The target is 5-formyltetrahydrofolate cyclo-ligase from Dichelobacter nodosus: MIDVRNTRKEVRAKRAAICGAVRATKSQQASQFILEFMQQIEPVEEIGLFLSIAEEIDTHYLIETLFQRQKKLFLPIVTAKGAALQWRAYYQGETLNNGALNIPVPAPKNDAPDRQNPPKMVVAPLVAYDACGHRIGMGGGFYDRSFAGKVRGQAPYLIGMAYACQEIPLFTAERWDIPLDALGNENGLIQFK

The starting design is a 63-residue minibinder: MSKKEQEVEEFLSAEEEDDDDRDLLYELAAILMTKHGVKYDVTELDDLSFEELKEQIRKYAKQ

The two are predicted to dock like this:
């Protein structure tokens, strides 16, 4: 049994130590492995992903490359505690608005309404992961609710993006926790079975 | 109380002191601090009390 709170504290400290040029390099390396994986599996036009906080691996290179490949990007929107995420279109160069609780979000789009069903491919943040694709998320259970009923290896695909230092020893996940299909870090891509 | 202030207080009053709700408050505070360009020490933020985390959110969510 792991102490989830203590594990989150320990791993957050490890990832926060990665900053500056080292963060940029590791973030680009992880992005490249994820992009290669995306090309190998079923072609998708719509991709959900996230905007990094300061201590997270940086999705900037991934986002810009996907825009260059003319992919349609979606960001997760929290609407209420206990709800599944909504997915909102994010356009290249868009200035973010202040959403609920002053959280930055893209503007709603009439021609691409928010939707609850995730895009067929989603790159997700996490605090920790293990060798079997179990993850410790940010809290609130939003990804688990949004992907309820998901079958590993089938769309919607759930791909973690994280540093190698965020790996922890194998642990027993809760039965409602949704595992990853794959994880990209600076050292490579791990595909879970 | 303004509409924005009421929204924040309603959200914060619904949070219970458990590991999952605390981590959600951490994440919200980190998002808001990142938005405002505020550097934060992860260990200090992780060590804040439940009420201290709520105060960080109040500070930035009510602009």
């Amino acid at each position: 049994m792991i102490d989830v709170r203590n594990t989150r504290k320990e791993v957050r400290a490890k990832r926060a130590a990665i900053c500056g040029a080292v963060r940029a390099t590791k973030s680009q390396q992880a992005s490249q492995f994820i992009l290669e994986f995306m090309q190998q599996i079923e072609p998708v036009e719509e991709i959900g992903l996230f905007l990094s906080i300061a201590e997270e691996i940086d999705t900037h290179y991934l986002i810009e490359t996907l825009f260059q490949r003319q992919k349609k990007l979606f960001l997760p929107i929290v609407t209420a505690k206990g709800a599944a995420l909504q997915w909102r279109a994010y356009y290249q160069g868009e200035t973010l608005n202040n959403g609920a609780l002053n959280i930055p979000v893209p503007a709603p789009k009439n021609d691409a309404p928010d939707r609850q069903n995730p895009p067929k491919m989603v790159v997700a943040p996490l605090v920790a992961y293990d060798a079997c694709g179990h993850r410790i998320g940010m809290g609130g259970g939003f990804y688990d609710r949004s992907f309820a009923g998901k079958v590993r290896g089938q769309a919607p695909y759930l791909i973690g993006m994280a540093y190698a230092c965020q790996e922890i020893p194998l642990f027993t996940a809760e039965r409602w926790d949704i595992p990853l299909d794959a994880l990209g870090n600076e050292n490579g891509l791990i595909q879970f079975k | 109380m303004s509409k924005k202030e009421q929204e924040v207080e309603e959200f914060l009053s619904a949070e219970e002191e458990d590991d999952d709700d605390r981590d959600l408050l951490y994440e919200l505070a980190a998002i808001l601090m990142t938005k405002h360009g505020v550097k934060y020490d992860v260990t200090e933020l992780d060590d804040l009390s439940f009420e201290e985390l709520k105060e960080q959110i109040r500070k930035y969510a009510k602009q």

The target's site has a positively charged helix bearing Arg5, Arg8, Lys9 and Arg12, and a loop where hydrophobic Ile53 lies near acidic Glu55 and Glu56. Lys81 and the stretches from Asn98 to Pro104 and Met138 to Phe142 complete it. The binder lays helix 2 across this surface, with further contacts from its other three helices.

All structures and binding outcomes here are computed, and none is measured. Each step mutates the baseline, the best design so far.

Step 1 pairs Glu7→Ser in helix 1 with Tyr26→Phe in helix 2, and predicted binding is about the same. Serine only grazes the target's Ala100 and Leu101, where glutamate rested. Phenylalanine stays against the target's Arg12 but lacks the hydroxyl that hydrogen-bonded to Glu55. Contacts also shift elsewhere, so losses and gains may cancel. Neither mutation is kept.

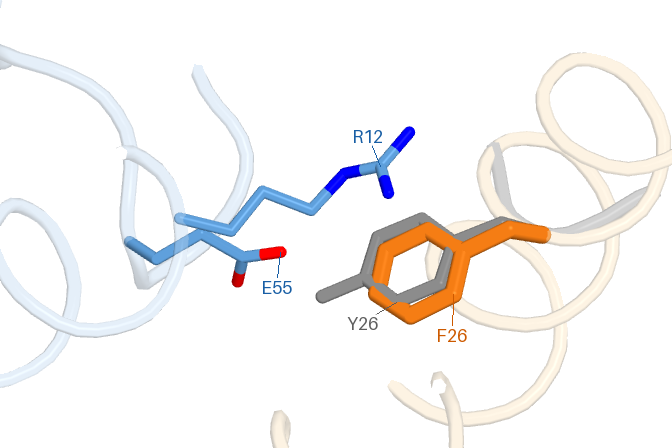
Tyr26→Phe, with the old side chain in gray, the new one in orange, and the target's Arg12 and Glu55 in blue. Dashes in these pictures mark polar contacts in a single prediction; the discussion ignores those that don't recur across predictions.

Step 2, Tyr40→Glu in the loop after helix 2, makes no real difference to the prediction. Tyrosine lay against the target's Glu55 and hydrogen-bonded to it, whereas glutamate finds no lasting partner. That bond appears dispensable, and the baseline stays.

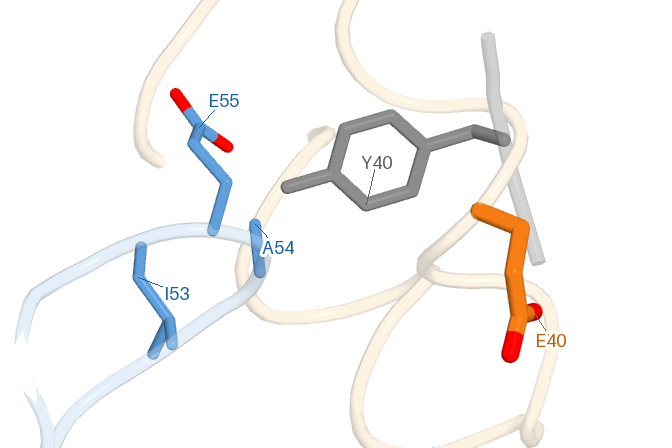
Tyr40→Glu with the target's Ile53, Ala54 and Glu55.

Step 3, Asp23→Ala in helix 2, is predicted to stabilize the complex. Aspartate formed salt bridges with the target's Arg8 and Arg12, while alanine simply rests against Arg8. The contacts alone do not explain the gain. One possibility is that stripping water from a carboxylate here costs more than the salt bridges repay; alanine also favors a helix more than aspartate does. Ala23 enters the baseline.

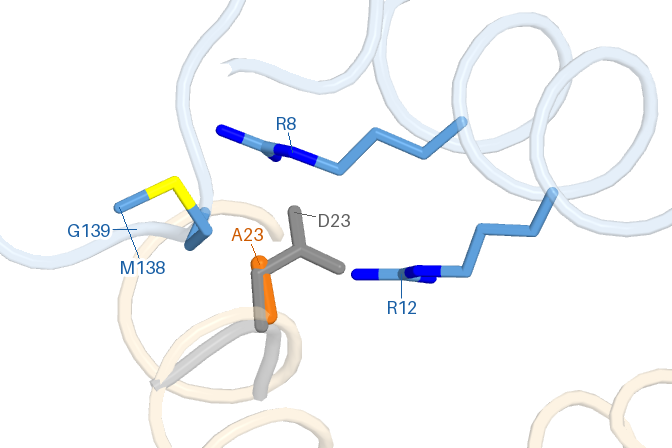
Asp23→Ala with the target's Arg8, Arg12, Met138 and Gly139.

Step 4 combines Glu7→Met with Leu28→Tyr in helix 2, and the design is predicted to bind more weakly. Methionine still touches the target's Ala100 but loses glutamate's hydrogen bond to the Leu101 backbone. Tyrosine meets the target's Leu101 and Asn102 instead of Ile103, which the binder's Ile31 also leaves. The larger ring may disturb this hydrophobic patch, though the two mutations cannot be separated. Both are dropped.

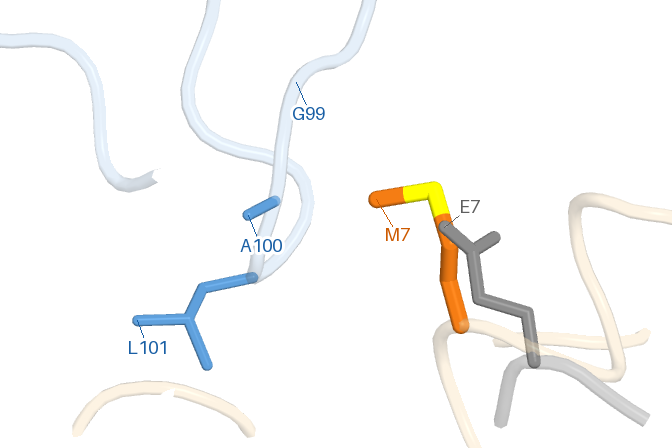
Glu7→Met beside the target's Gly99, Ala100 and Leu101.

Step 5, Tyr26→Lys, brings a large predicted loss. Tyrosine lay against the target's Arg12 and Glu55; with lysine, the model cannot place the binder reliably, so there are no new contacts to read. A positive charge beside Arg12 is a plausible cause, even with Glu55 nearby. Tyr26 stays.

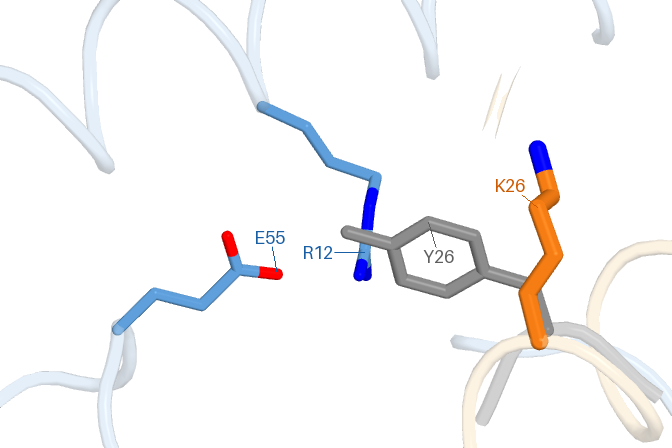
Tyr26→Lys with the target's Arg12 and Glu55.

Step 6 makes Arg22→Trp and Ala23→Glu in helix 2, leaving the design less likely to bind, by the model. Tryptophan keeps contact with the target's Arg5 and removes a like-charge pairing. Glutamate restores the salt bridges to the target's Arg8 and Arg12 and reaches Met138 and Gly139, while the binder's Tyr26 loses its hold on Glu55. This fits the idea that an acid suits position 23 poorly, but the bulky tryptophan could also be responsible. Neither is retained.

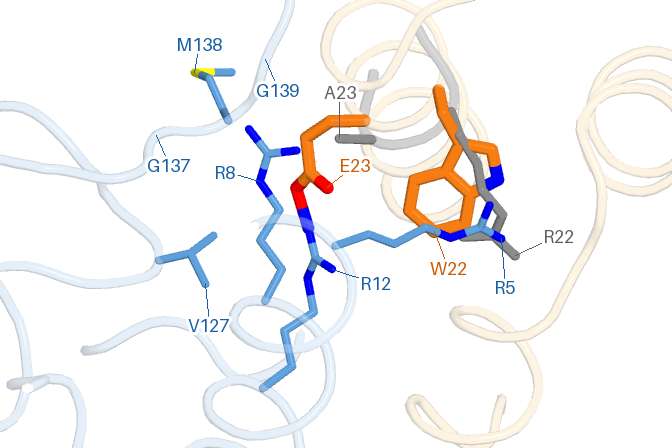
Arg22→Trp and Ala23→Glu among target residues including Arg5, Arg8, Arg12 and Met138.

In step 7, Lys4→Gln in helix 1 leaves predicted binding essentially unchanged. Either side chain only brushes the target's Asn102, so this position probably contributes little. The baseline keeps lysine.

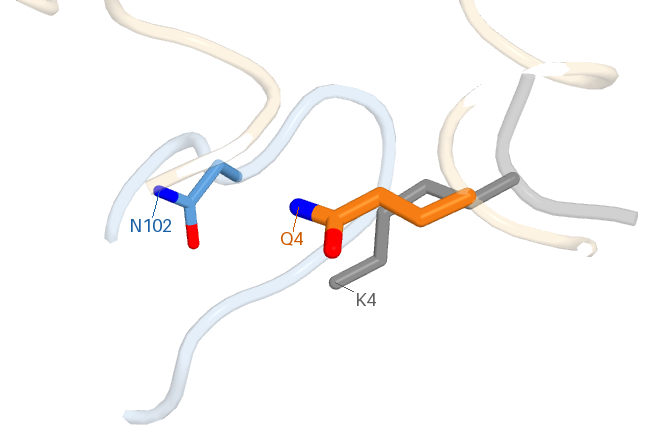
Lys4→Gln near the target's Asn102.

Step 8, Asp46→Arg in helix 3, is predicted to destabilize the complex severely. Aspartate sat against the target's Lys9 and formed a salt bridge with Arg12. Arginine still touches Lys9 and adds a hydrogen bond to its backbone, but the bridge is gone. The reversal brings positive charge to an already positive helix, which likely outweighs the new bond. It is discarded.

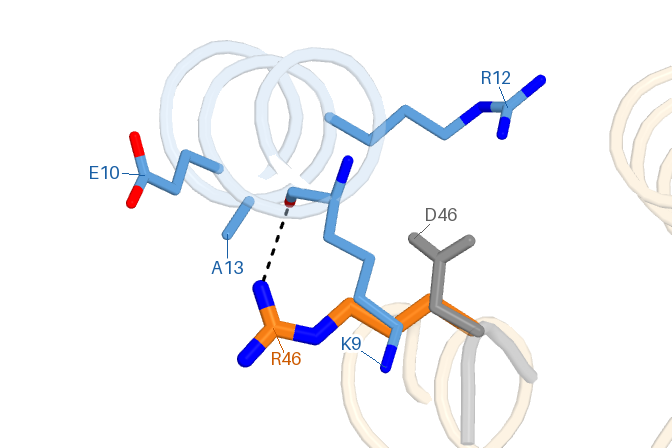
Asp46→Arg with the target's Lys9, Glu10, Arg12 and Ala13.

Step 9 tries Thr34→Arg in helix 2, with neither a predicted gain nor a loss. Contact moves from the target's Ile53 to neighboring Ala54, and the binder's Tyr26 parts from Glu55. The position seems to accommodate a long side chain without profiting from it, and threonine remains.

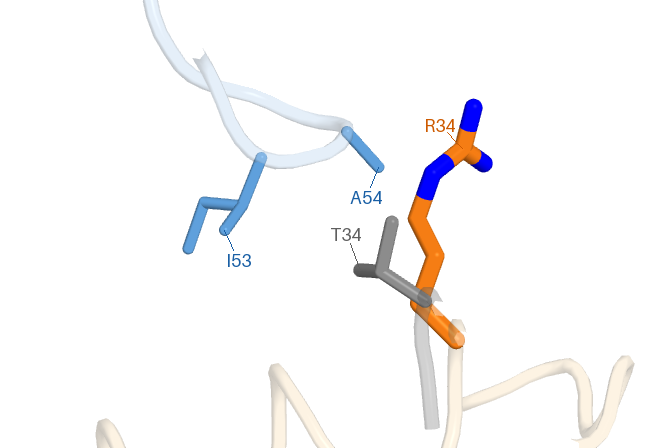
Thr34→Arg beside the target's Ile53 and Ala54.

With step 10, Glu27→His in helix 2, the design is predicted to bind more tightly. Glutamate touched the target's Met138 but held its negative charge close to Glu56. Histidine keeps the Met138 contact and adds Ile53. A mostly neutral ring probably both relieves the repulsion and fits these hydrophobic neighbors better. His27 joins Ala23 in the baseline.

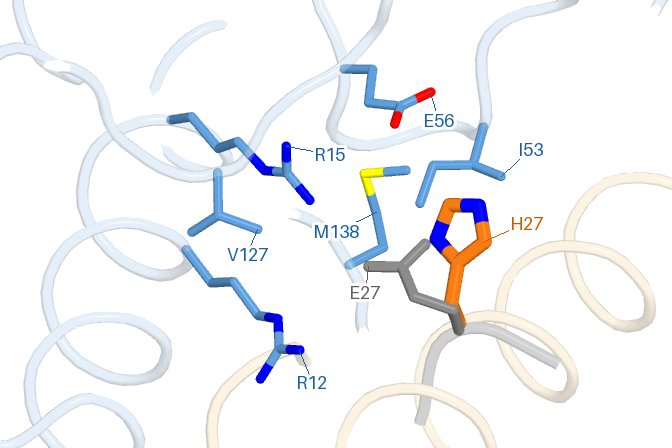
Glu27→His among target residues including Ile53, Glu56 and Met138.

Step 11, Tyr26→Met, comes out about level with the baseline in the model. Methionine lies against the target's Arg12 and gives up the hydrogen bond to Glu55, as phenylalanine did. Taken with the lysine result, this suggests that an uncharged side chain against Arg12 matters more than the hydroxyl or the ring. Tyrosine is retained.

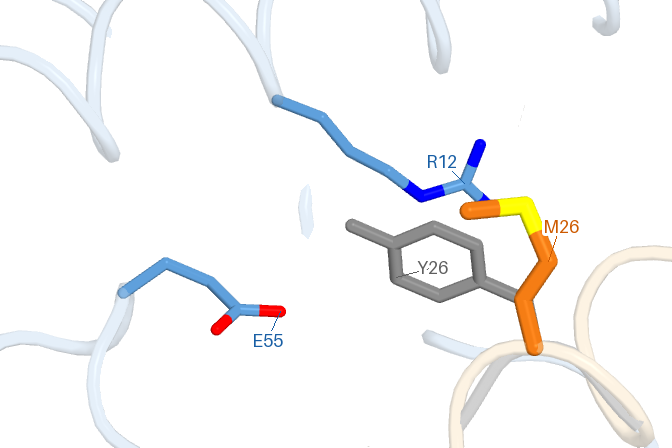
Tyr26→Met with the target's Arg12 and Glu55.

Step 12 introduces Ala14→Ser at the end of helix 1 and Glu15→Ile in the following loop, for a predicted gain. Position 14 hydrogen-bonds through its backbone to the target's Lys81 both before and after. Glu15 formed a salt bridge with Lys81 in the starting design but hardly reaches it in this baseline, whereas isoleucine settles against it, perhaps along the lysine's hydrocarbon stem. Elsewhere, the binder's Glu7 regains contact with the target's Ala100 and Leu101. Neither mutation can be credited alone, and both are carried forward.

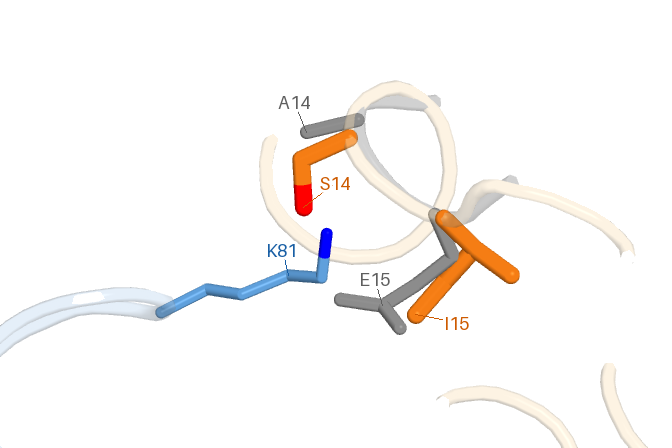
Ala14→Ser and Glu15→Ile beside the target's Lys81.

After step 13, Glu7→Ala, the design is about as likely to bind as before, by the model. Alanine gives up the contact with the target's Ala100 and the hydrogen bond to the Leu101 backbone. These interactions therefore seem to be worth little, and are unlikely to explain the previous step's gain. Glu7 stays.

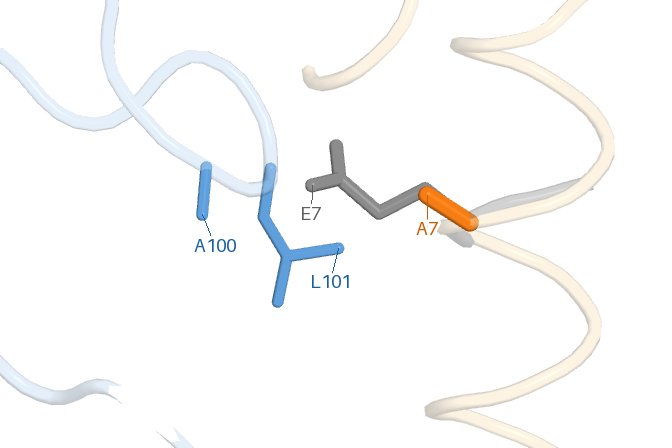
Glu7→Ala with the target's Ala100 and Leu101.

Step 14, Asp18→Asn in the loop before helix 2, has no appreciable predicted effect. Neither residue makes a persistent contact with the target, which may be why removing the charge matters so little. The mutation is not kept.

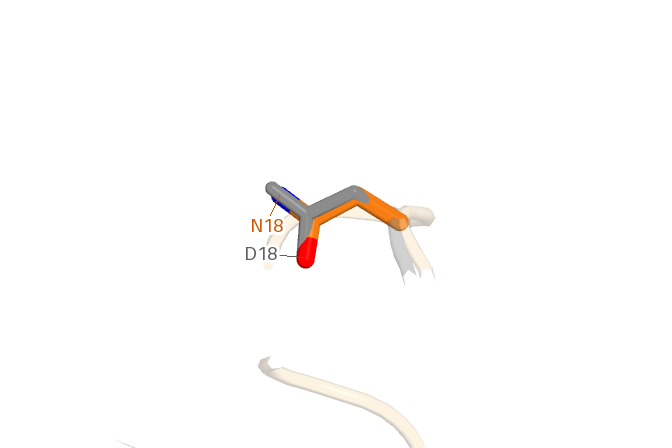
Asp18→Asn, with no target residue near enough to draw.

Step 15 makes Ile57→Val in helix 4, and predicted binding holds steady. Neither side chain engages the target consistently. The binder's Ile31 and Leu32 pick up contact with the target's Ile103, without evident benefit, so the baseline stands.

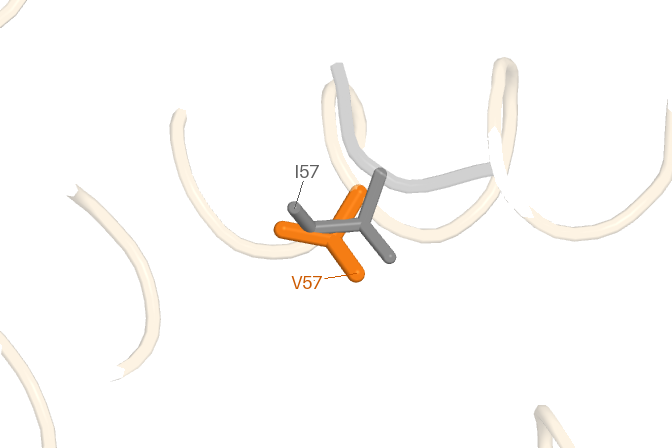
Ile57→Val, with no target residue within drawing range.

The best design is the baseline set in step 12, carrying Ala14→Ser, Glu15→Ile, Asp23→Ala and Glu27→His. It is predicted to bind far more tightly than the starting design, and its interface is modelled with confidence.

Its sequence is: MSKKEQEVEEFLSSIEEDDDDRALLYHLAAILMTKHGVKYDVTELDDLSFEELKEQIRKYAKQ

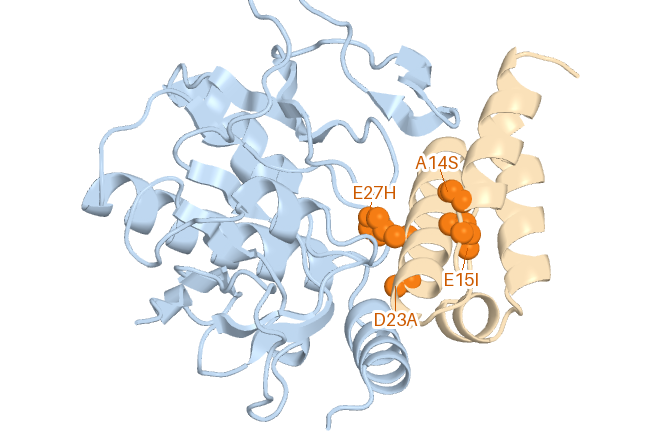
The whole final complex, with the target in pale blue, the binder in pale orange, and side chains that differ from the start as orange spheres.

The predictions favor a binder that matches charge position by position. On helix 2, they prefer small, neutral alanine at 23 against the target's Arg8, and histidine over an acid at 27, near Ile53, Glu56 and Met138. Position 26 accepts sizeable uncharged side chains such as tyrosine, phenylalanine or methionine against the target's Arg12. On helix 3, they favor aspartate at 46, facing the target's Lys9 and Arg12. Near the target's Lys81, they favor Ser14 and hydrophobic Ile15 as a pair.

The modelled interface also rests on the binder's hydrophobic Phe11, Leu24, Leu28 and Ile31, its acidic Asp20, Asp21 and Asp47, and hydrogen bonds from Lys35, though none of these is tested alone. Binder positions 4, 7, 18, 34, 40 and 57 tolerate the substitutions tried. The predictions argue most strongly against positive charge at 26 or 46, both beside the target's Arg12. They also disfavor Met7 with Tyr28, and Trp22 with Glu23, even though the latter pair adds salt bridges.